# Editing a minibinder against an HPt domain-containing protein

The target is an HPt domain-containing protein from Burkholderiales.

Target sequence: MHYDPREALERIDNDTDLLAMLIKVFIKECPNYIGKLQTACDRQDLSALGDAAHNVKGASAAIGFEDCRSLAEELEVTCRQSGVKSISHFENSTARLIEILNTCETPLNDWAKKNRA

Starting binder sequence: NNSLNAGGFKDTDQQMDILIVIVNAIATGSPDSPKNIEDEAAKVEDKELRDLLLELAEVFRKGYEEGKTVDETEKDIYSVASKIVRVIIRMQ

Folding the sequences together gives this model.
């Protein structure tokens, strides 16, 4: 997993303390993101799944976590499209997003520790 | 947790709640964000922190009322958010 928040830092005038705090919030909220994604997917509730993906997309964007943001965007778009989609496609897309959320703490936290003022 | 808040010990759960409401406002762009921030500010005893949260709520409200994009209000949002984080760090 690659984490390079250069563009996010530029948006906030290179305030590394602010970014580190936003990262801490993201890590703290990961269990909640995962829980909502898994519940919506288990219920095959595409509206709820899309809303959960939208939230993860926005939170990821705030810290410049592009790998997560792009997966969340893909899932949100798929959930909002009309037409017939296979259940395994939603399950696979959701599982990919949950996996990145389950494995992101160490690389995000390492960046935050290394770059704190 | 809050039963031990006497004597000026900081409440890290409250600080995290403050940061979560800020992240949610940035992430979602919801018209409910100004009220959500104000509700959180009402729980804060420290006047400096409370006033900054109310300032942040007003930044989101004005942006929404003026039809501004997220990009157009982003600099003001992060300017105030930076000050909030500085106060939180000082209290730790």
């Amino acid at each position: 997993m690659h984490y390079d928040p250069r563009e996010a830092l530029e948006r906030i005038d290179n305030d590394t303390d602010l970014l580190a705090m936003l990262i801490k919030v993201f890590i703290k909220e990961c269990p909640n993101y995962i829980g909502k994604l898994q519940t919506a997917c288990d219920r095959q509730d595409l509206s709820a799944l899309g809303d959960a993906a939208h939230n993860v997309k926005g939170a990821s964007a705030a810290i410049g976590f592009e790998d997560c943001r792009s997966l969340a965007e893909e899932l949100e778009v798929t959930c909002r499209q009309s037409g017939v989609k296979s259940i395994s496609h939603f399950e696979n897309s959701t599982a990919r997003l949950i996996e990145i959320l389950n494995t992101c703490e160490t690389p995000l936290n390492d960046w935050a520790k290394k770059n704190r003022a | 947790n809050n039963s031990l808040n006497a004597g000026g010990f900081k409440d890290t759960d409250q600080q995290m709640d403050i940061l979560i409401v800020i992240v949610n406002a940035i992430a979602t762009g919801s018209p409910d964000s100004p009220k959500n921030i104000e509700d959180e500010a009402a729980k804060v005893e420290d006047k400096e922190l409370r006033d900054l949260l109310l300032e942040l709520a007003e930044v989101f409200r004005k942006g929404y009322e003026e039809g501004k994009t997220v990009d157009e209000t982003e600099k003001d949002i992060y300017s105030v958010a930076s000050k909030i984080v500085r106060v939180i760090i000082r209290m730790q």

Every structure and outcome here is a computational prediction, untested by experiment.

## Trial 1: Leu19Asp + Lys75Gln

In the starting binder, Leu19 on helix 2 rests against the target's Met21 and Val25, while Lys75 on helix 5 has no lasting target contact. The pair of edits is a large predicted loss. Asp19 keeps both neighbors and forms a salt bridge with target Lys24, and Gln75 stays uninvolved. The bridge probably cannot repay the cost of stripping water from a carboxylate beside nonpolar side chains.

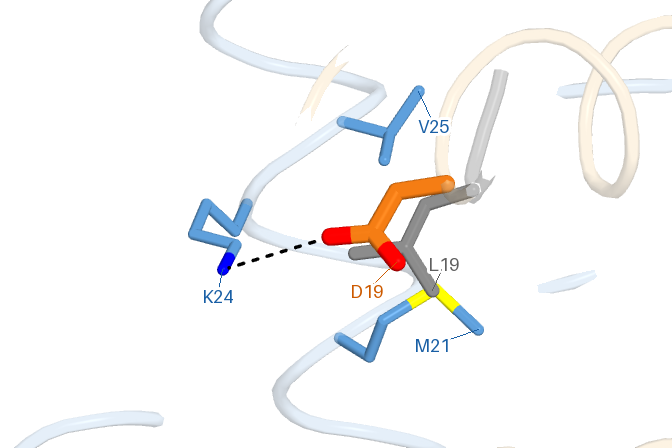
Leu19Asp is shown near target Met21, Lys24 and Val25, with the old side chain gray, the new one orange and target residues blue. In every panel, a dashed line is a polar contact in that particular model; the text follows the consensus of the predictions, so the two can differ.

## Trial 2: Ile20Val + Ile89Val

Binder Ile20 lies against target Glu29, and binder Ile89 covers target Asp17 and Met21. Shortening both is expected to hurt. Val20 still meets Glu29 and adds target Val25, but Val89 only grazes Met21. Lost coverage at position 89 is the likelier cause.

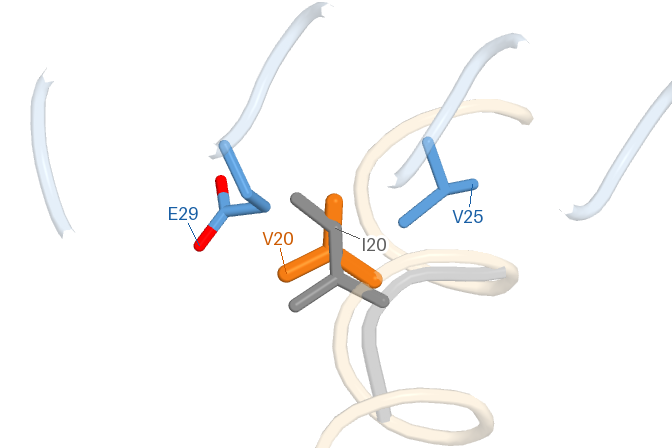
Ile20Val is shown with target Val25 and Glu29.

## Trial 3: Asp76Pro + Ala81Leu

Both edits fall in binder helix 5, where Asp76 makes no stable target contact and Ala81 just brushes target Leu18. The calculation favors the pair, and this design becomes the running best. Leu81 now sits against Leu18, although binder Ile89 loses touch with target Asp17. Pro76 stays off the interface. Fuller burial of a hydrophobic target residue is a plausible reason, but neither edit is tested alone.

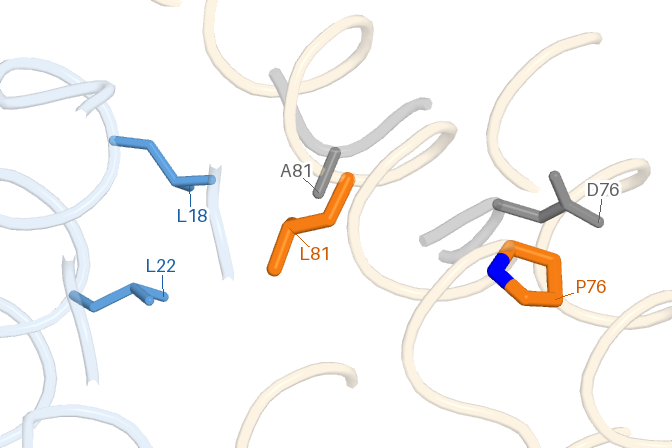
Ala81Leu and Asp76Pro are shown with target Leu18 and Leu22.

## Trial 4: Leu19Met + Ala27Glu

Binder Leu19 touches target Met21 and Val25, and binder Ala27 sits on target Gly58 and Ala59. The result is strongly disfavored by the calculation. Both new residues keep those contacts, and Glu27 adds a hydrogen bond to target Tyr33, while binder Thr28 loses target His54 and Asn55. Glycine and alanine offer no side-chain partner for a charge, so Glu27 may be poorly accommodated. The more flexible Met19 could also contribute.

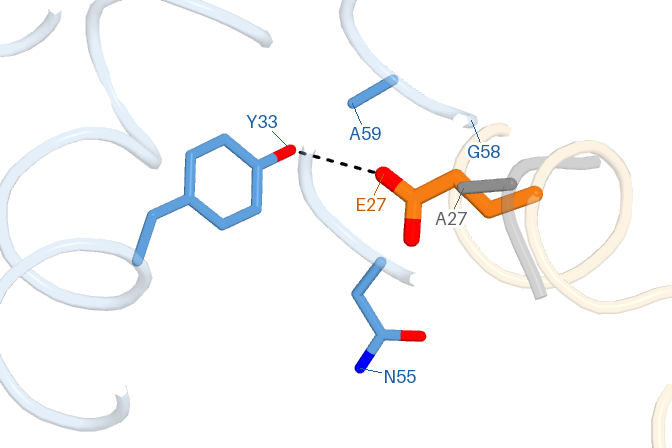
Ala27Glu is shown with target Tyr33, Asn55, Gly58 and Ala59.

## Trial 5: Phe9Gln + Ile26Ser

Phe9, in a binder loop, leans on target Met21 and Lys24. Ile26, in binder helix 2, is at the edge of contact with target Ala62. Making both polar gives a predicted loss. Neither replacement holds a target contact, and binder Glu74 no longer packs against target Arg11. The aromatic ring probably supplied useful nonpolar cover that glutamine cannot.

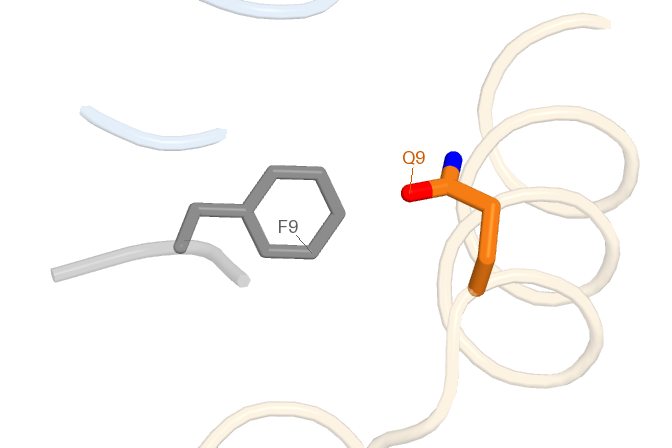
Phe9Gln is shown with the old binder laid onto the new pose and no target residue near enough to draw.

## Trial 6: Ala6Leu + Arg86Pro

Binder Ala6, in helix 1, has no regular target partner, whereas binder Arg86 forms salt bridges with target Asp15 and Asp17. These edits are expected to hurt badly. Leu6 reaches target Ala20, but Pro86 contacts nothing on the target. Proline removes the positive charge and lacks the backbone NH that a helix uses, so it may cost both attraction and helix stability.

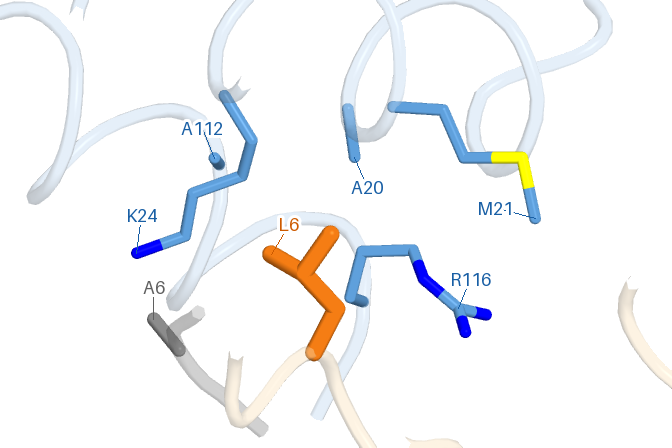
Ala6Leu is shown near target Ala20, Met21 and Lys24, with the old binder laid onto the new pose.

## Trial 7: Val23Ile + Glu74His

Binder Val23 meets target Val25, and binder Glu74 lies along target Arg11 and forms a salt bridge with it. The calculation is essentially indifferent, so the running best stands. Ile23 keeps Val25, while His74 rests on Arg11 and hydrogen-bonds to its backbone. Binder Met16 also picks up target Lys24. The new contacts may make up for the missing salt bridge.

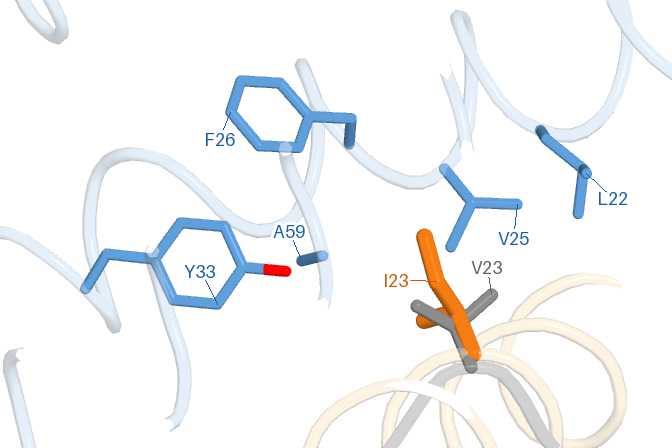
Val23Ile is shown with target Leu22, Val25, Phe26, Tyr33 and Ala59.

## Trial 8: Arg86Leu + Ile88Leu

Binder Arg86 pairs with target Asp15 and Asp17, and binder Ile88 only skims target Met21. A large predicted loss follows. Neither leucine keeps a target contact. Since leucine is comfortable in a helix, this result and trial 6 together suggest that losing the arginine's charge pairing matters beyond any distortion from proline.

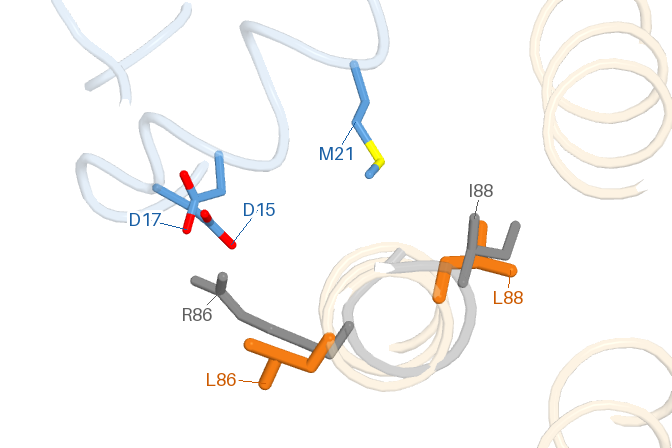
Arg86Leu and Ile88Leu are shown with target Asp15, Asp17 and Met21.

## Trial 9: Asn24Ile + Ala27Gln

In binder helix 2, Asn24 lightly touches target Asn55, and Ala27 faces target Gly58 and Ala59. The calculation heavily disfavors the combination. Ile24 finds no target partner. Gln27 hydrogen-bonds to target Tyr33 and keeps Ala59 but loses Gly58, and binder Thr28 again parts from target His54 and Asn55. The resemblance to trial 4 suggests that a long polar side chain suits this spot poorly even without a charge.

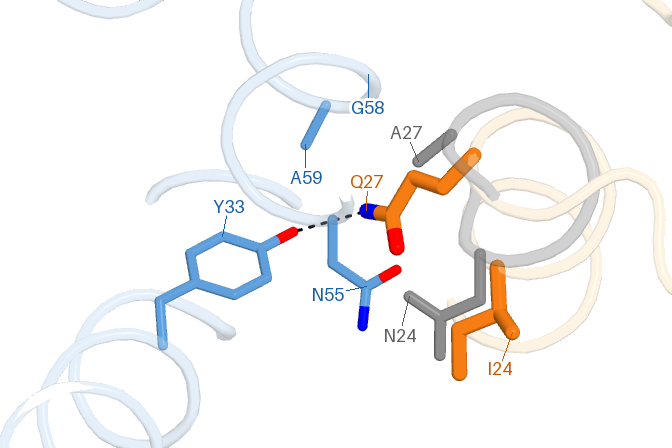
Ala27Gln and Asn24Ile are shown with target Tyr33, Asn55, Gly58 and Ala59.

## Trial 10: Asn2Ser + Gln92Asn

These edits lie at the binder's two ends, where Asn2 has no persistent target contact and Gln92 grazes target Met21. There is no appreciable predicted change, and neither edit is kept. Both new residues stay clear of the target, as might be expected of short polar side chains on the periphery.

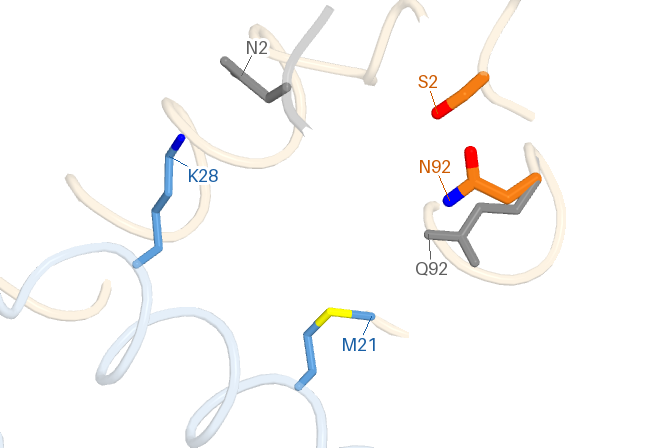
Gln92Asn and Asn2Ser are shown with target Met21 and Lys28.

## Trial 11: Asp11Val + Ala27Leu

Binder Asp11 sits in a loop without a settled target contact, and binder Ala27 rests on target Gly58 and Ala59. Together the edits are expected to help, and both enter the running best.

Val11 lies against target Met21 and Lys24, and Leu27 keeps the alanine's partners. Binder Met16 gains target Lys24, and binder Ile89 regains target Asp17. Added nonpolar cover around Met21 and Lys24 is a likely benefit. Binder Thr28 loses target His54 and Asn55 here too, so that change alone is unlikely to explain trials 4 and 9.

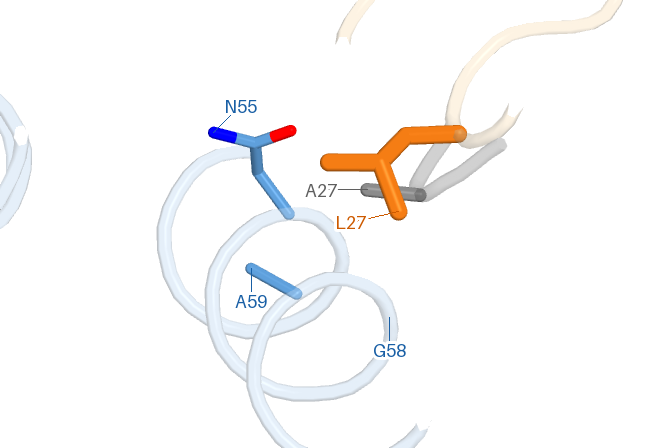
Ala27Leu is shown with target Asn55, Gly58 and Ala59.

## Trial 12: Leu27Glu + Tyr78Phe

Binder Leu27 covers target Gly58 and Ala59, and binder Tyr78 lies on target Ile12. The predicted loss is large. Glu27 and Phe78 retain the same partners, so the contacts alone do not explain it. A carboxylate against a nonpolar surface would fit the earlier results at position 27, though the missing tyrosine hydroxyl may also matter.

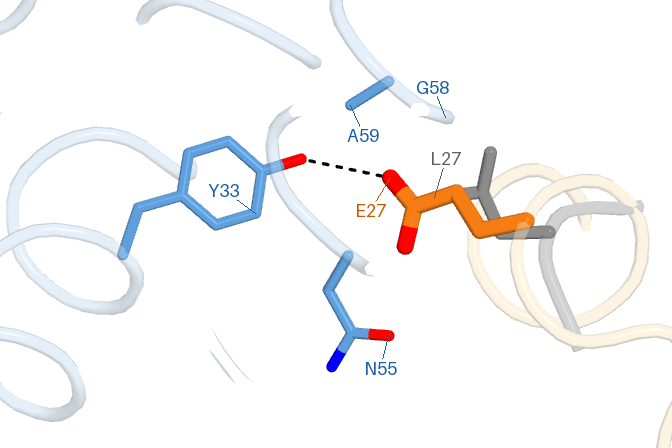
Leu27Glu is shown with target Tyr33, Asn55, Gly58 and Ala59.

## Trial 13: Ile20His + Ser82Asn

Binder Ile20 rests against target Glu29, and binder Ser82 hydrogen-bonds to target Asp15. This pair is expected to hurt severely. The complex can no longer be modelled with confidence, so no new contacts can be assigned. Either the histidine ring or the larger asparagine might crowd the interface, but this is conjecture.

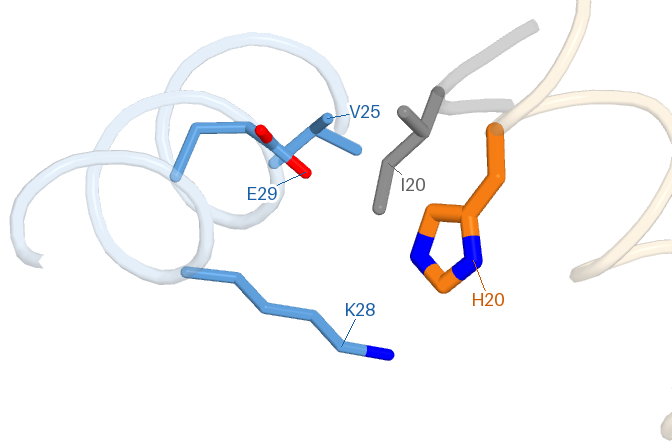
Ile20His is shown with target Val25, Lys28 and Glu29.

## Trial 14: Leu4Asn + Ser82Ala

Leu4, in binder helix 1, has no consistent target contact, while binder Ser82 donates its hydrogen bond to target Asp15. The calculation rates the variant about level with the running best, which stays. Asn4 brushes target Arg116, and Ala82 only skims target Asp15 and Leu18. Binder Glu74 also loses its salt bridge with target Arg11. Neither that bridge nor the serine's hydrogen bond seems essential, and small size may count for more at position 82.

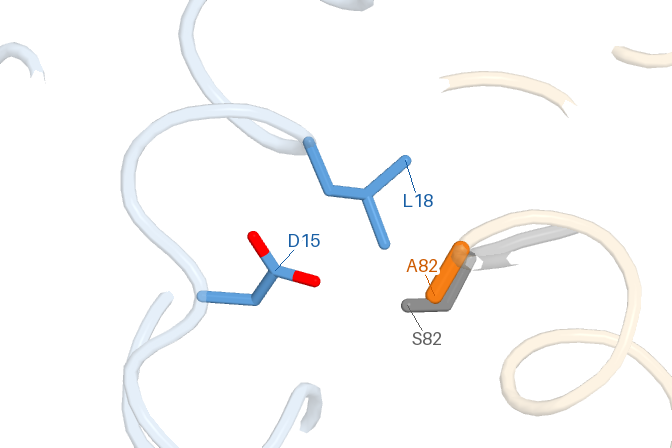
Ser82Ala is shown with target Asp15 and Leu18.

## Trial 15: Leu4Asn + Leu27Ala

Binder Leu4 has no fixed target partner, and binder Leu27 lies over target Gly58 and Ala59. Neither a gain nor a loss is predicted, so the edits are dropped. Asn4 makes a backbone hydrogen bond with target Lys24. Ala27 keeps the leucine's partners, binder Thr28 recovers target Asn55, and binder Glu74 packs against target Arg11 again. Alanine appears sufficient at position 27, unless Asn4 is masking a cost.

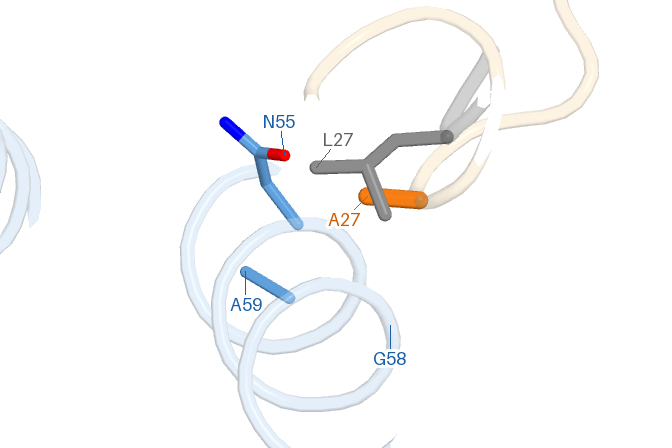
Leu27Ala is shown with target Asn55, Gly58 and Ala59.

## Trial 16: Val85Met + Ile89His

One helical turn apart, binder Val85 touches target Leu18 and Met21, and binder Ile89 touches target Asp17 and Met21. The edits are sharply disfavored by the calculation. No reliable arrangement of the two proteins emerges, leaving the new contacts unknown. A longer methionine and a polar histidine may disturb a snug fit between compact, branched side chains and the target helix.

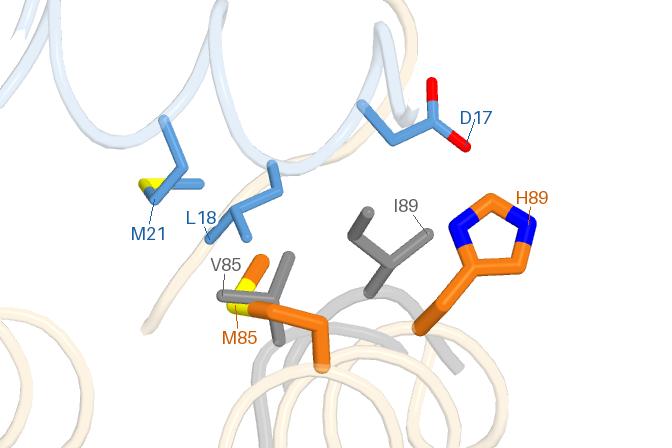
Val85Met and Ile89His are shown with target Asp17, Leu18 and Met21.

## Trial 17: Leu27Ala + Tyr64Gln

Binder Leu27 contacts target Gly58 and Ala59, while Tyr64 in binder helix 4 has no stable target contact. The prediction hardly moves, and the running best is retained. Ala27 holds the same partners, Gln64 makes no contact, and binder Thr28 again meets target Asn55. With alanine matching leucine in two different pairings, the gain in trial 11 probably owes more to Asp11Val.

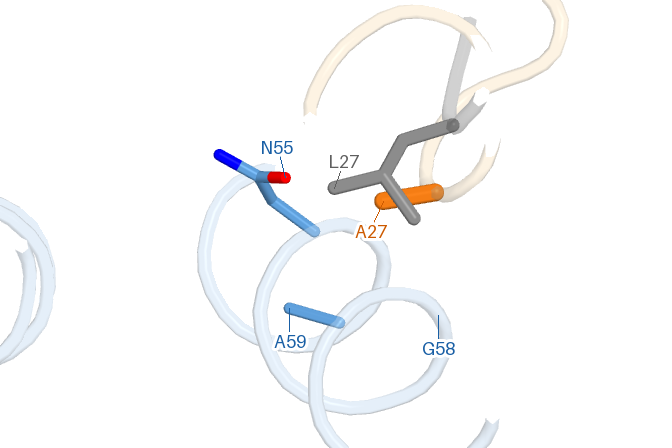
Leu27Ala is shown beside target Asn55, Gly58 and Ala59.

## The final design and what the target wants

The best design overall comes from trial 11 and carries Asp11Val + Ala27Leu + Asp76Pro + Ala81Leu. It represents a large predicted gain over the start, and its interface is modelled with confidence.

Final binder sequence: NNSLNAGGFKVTDQQMDILIVIVNAILTGSPDSPKNIEDEAAKVEDKELRDLLLELAEVFRKGYEEGKTVDETEKPIYSVLSKIVRVIIRMQ

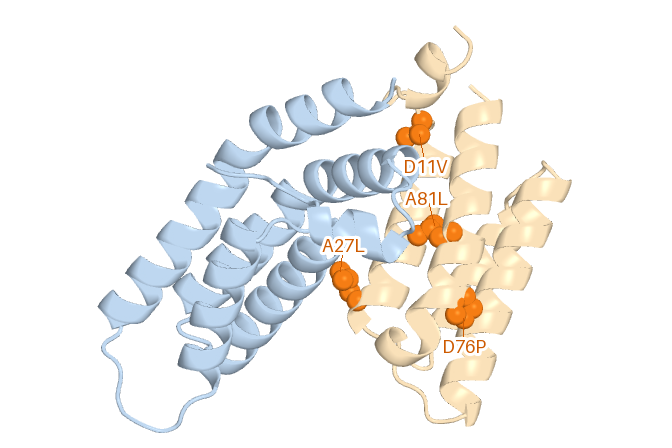
The final complex is shown with the target pale blue, the binder pale orange and side chains that differ from the start as orange spheres.

The predictions favor nonpolar cover over the target's Leu18, Met21 and Val25 and along its Lys24. The binder supplies this through Phe9 and Val11 in the loop, Met16, Leu19 and Val23 in helix 2, and Leu81, Val85 and Ile89 in helix 5. Binder Ile20 and Tyr78 extend the cover to target Glu29 and Ile12. Over target Gly58 and Ala59, binder position 27 appears to need a nonpolar side chain, either alanine or leucine.

Near target Asp15 and Asp17, the calculation favors a small residue at binder position 82 and arginine at 86. Both variants lacking that arginine are large predicted losses, although its salt bridges are not among the final model's steady contacts. Binder position 74, facing target Arg11, appears to accept glutamate or histidine.

Because the edits come in pairs, the cautions are inferences. The predictions argue against aspartate at binder position 19, glutamate or glutamine at 27, polar replacements at 9 and 26, histidine at 20, larger residues at 82 and 85, and shorter or polar ones at 89. On this target, a new salt bridge or hydrogen bond is not expected to make up for placing a polar group on a nonpolar patch.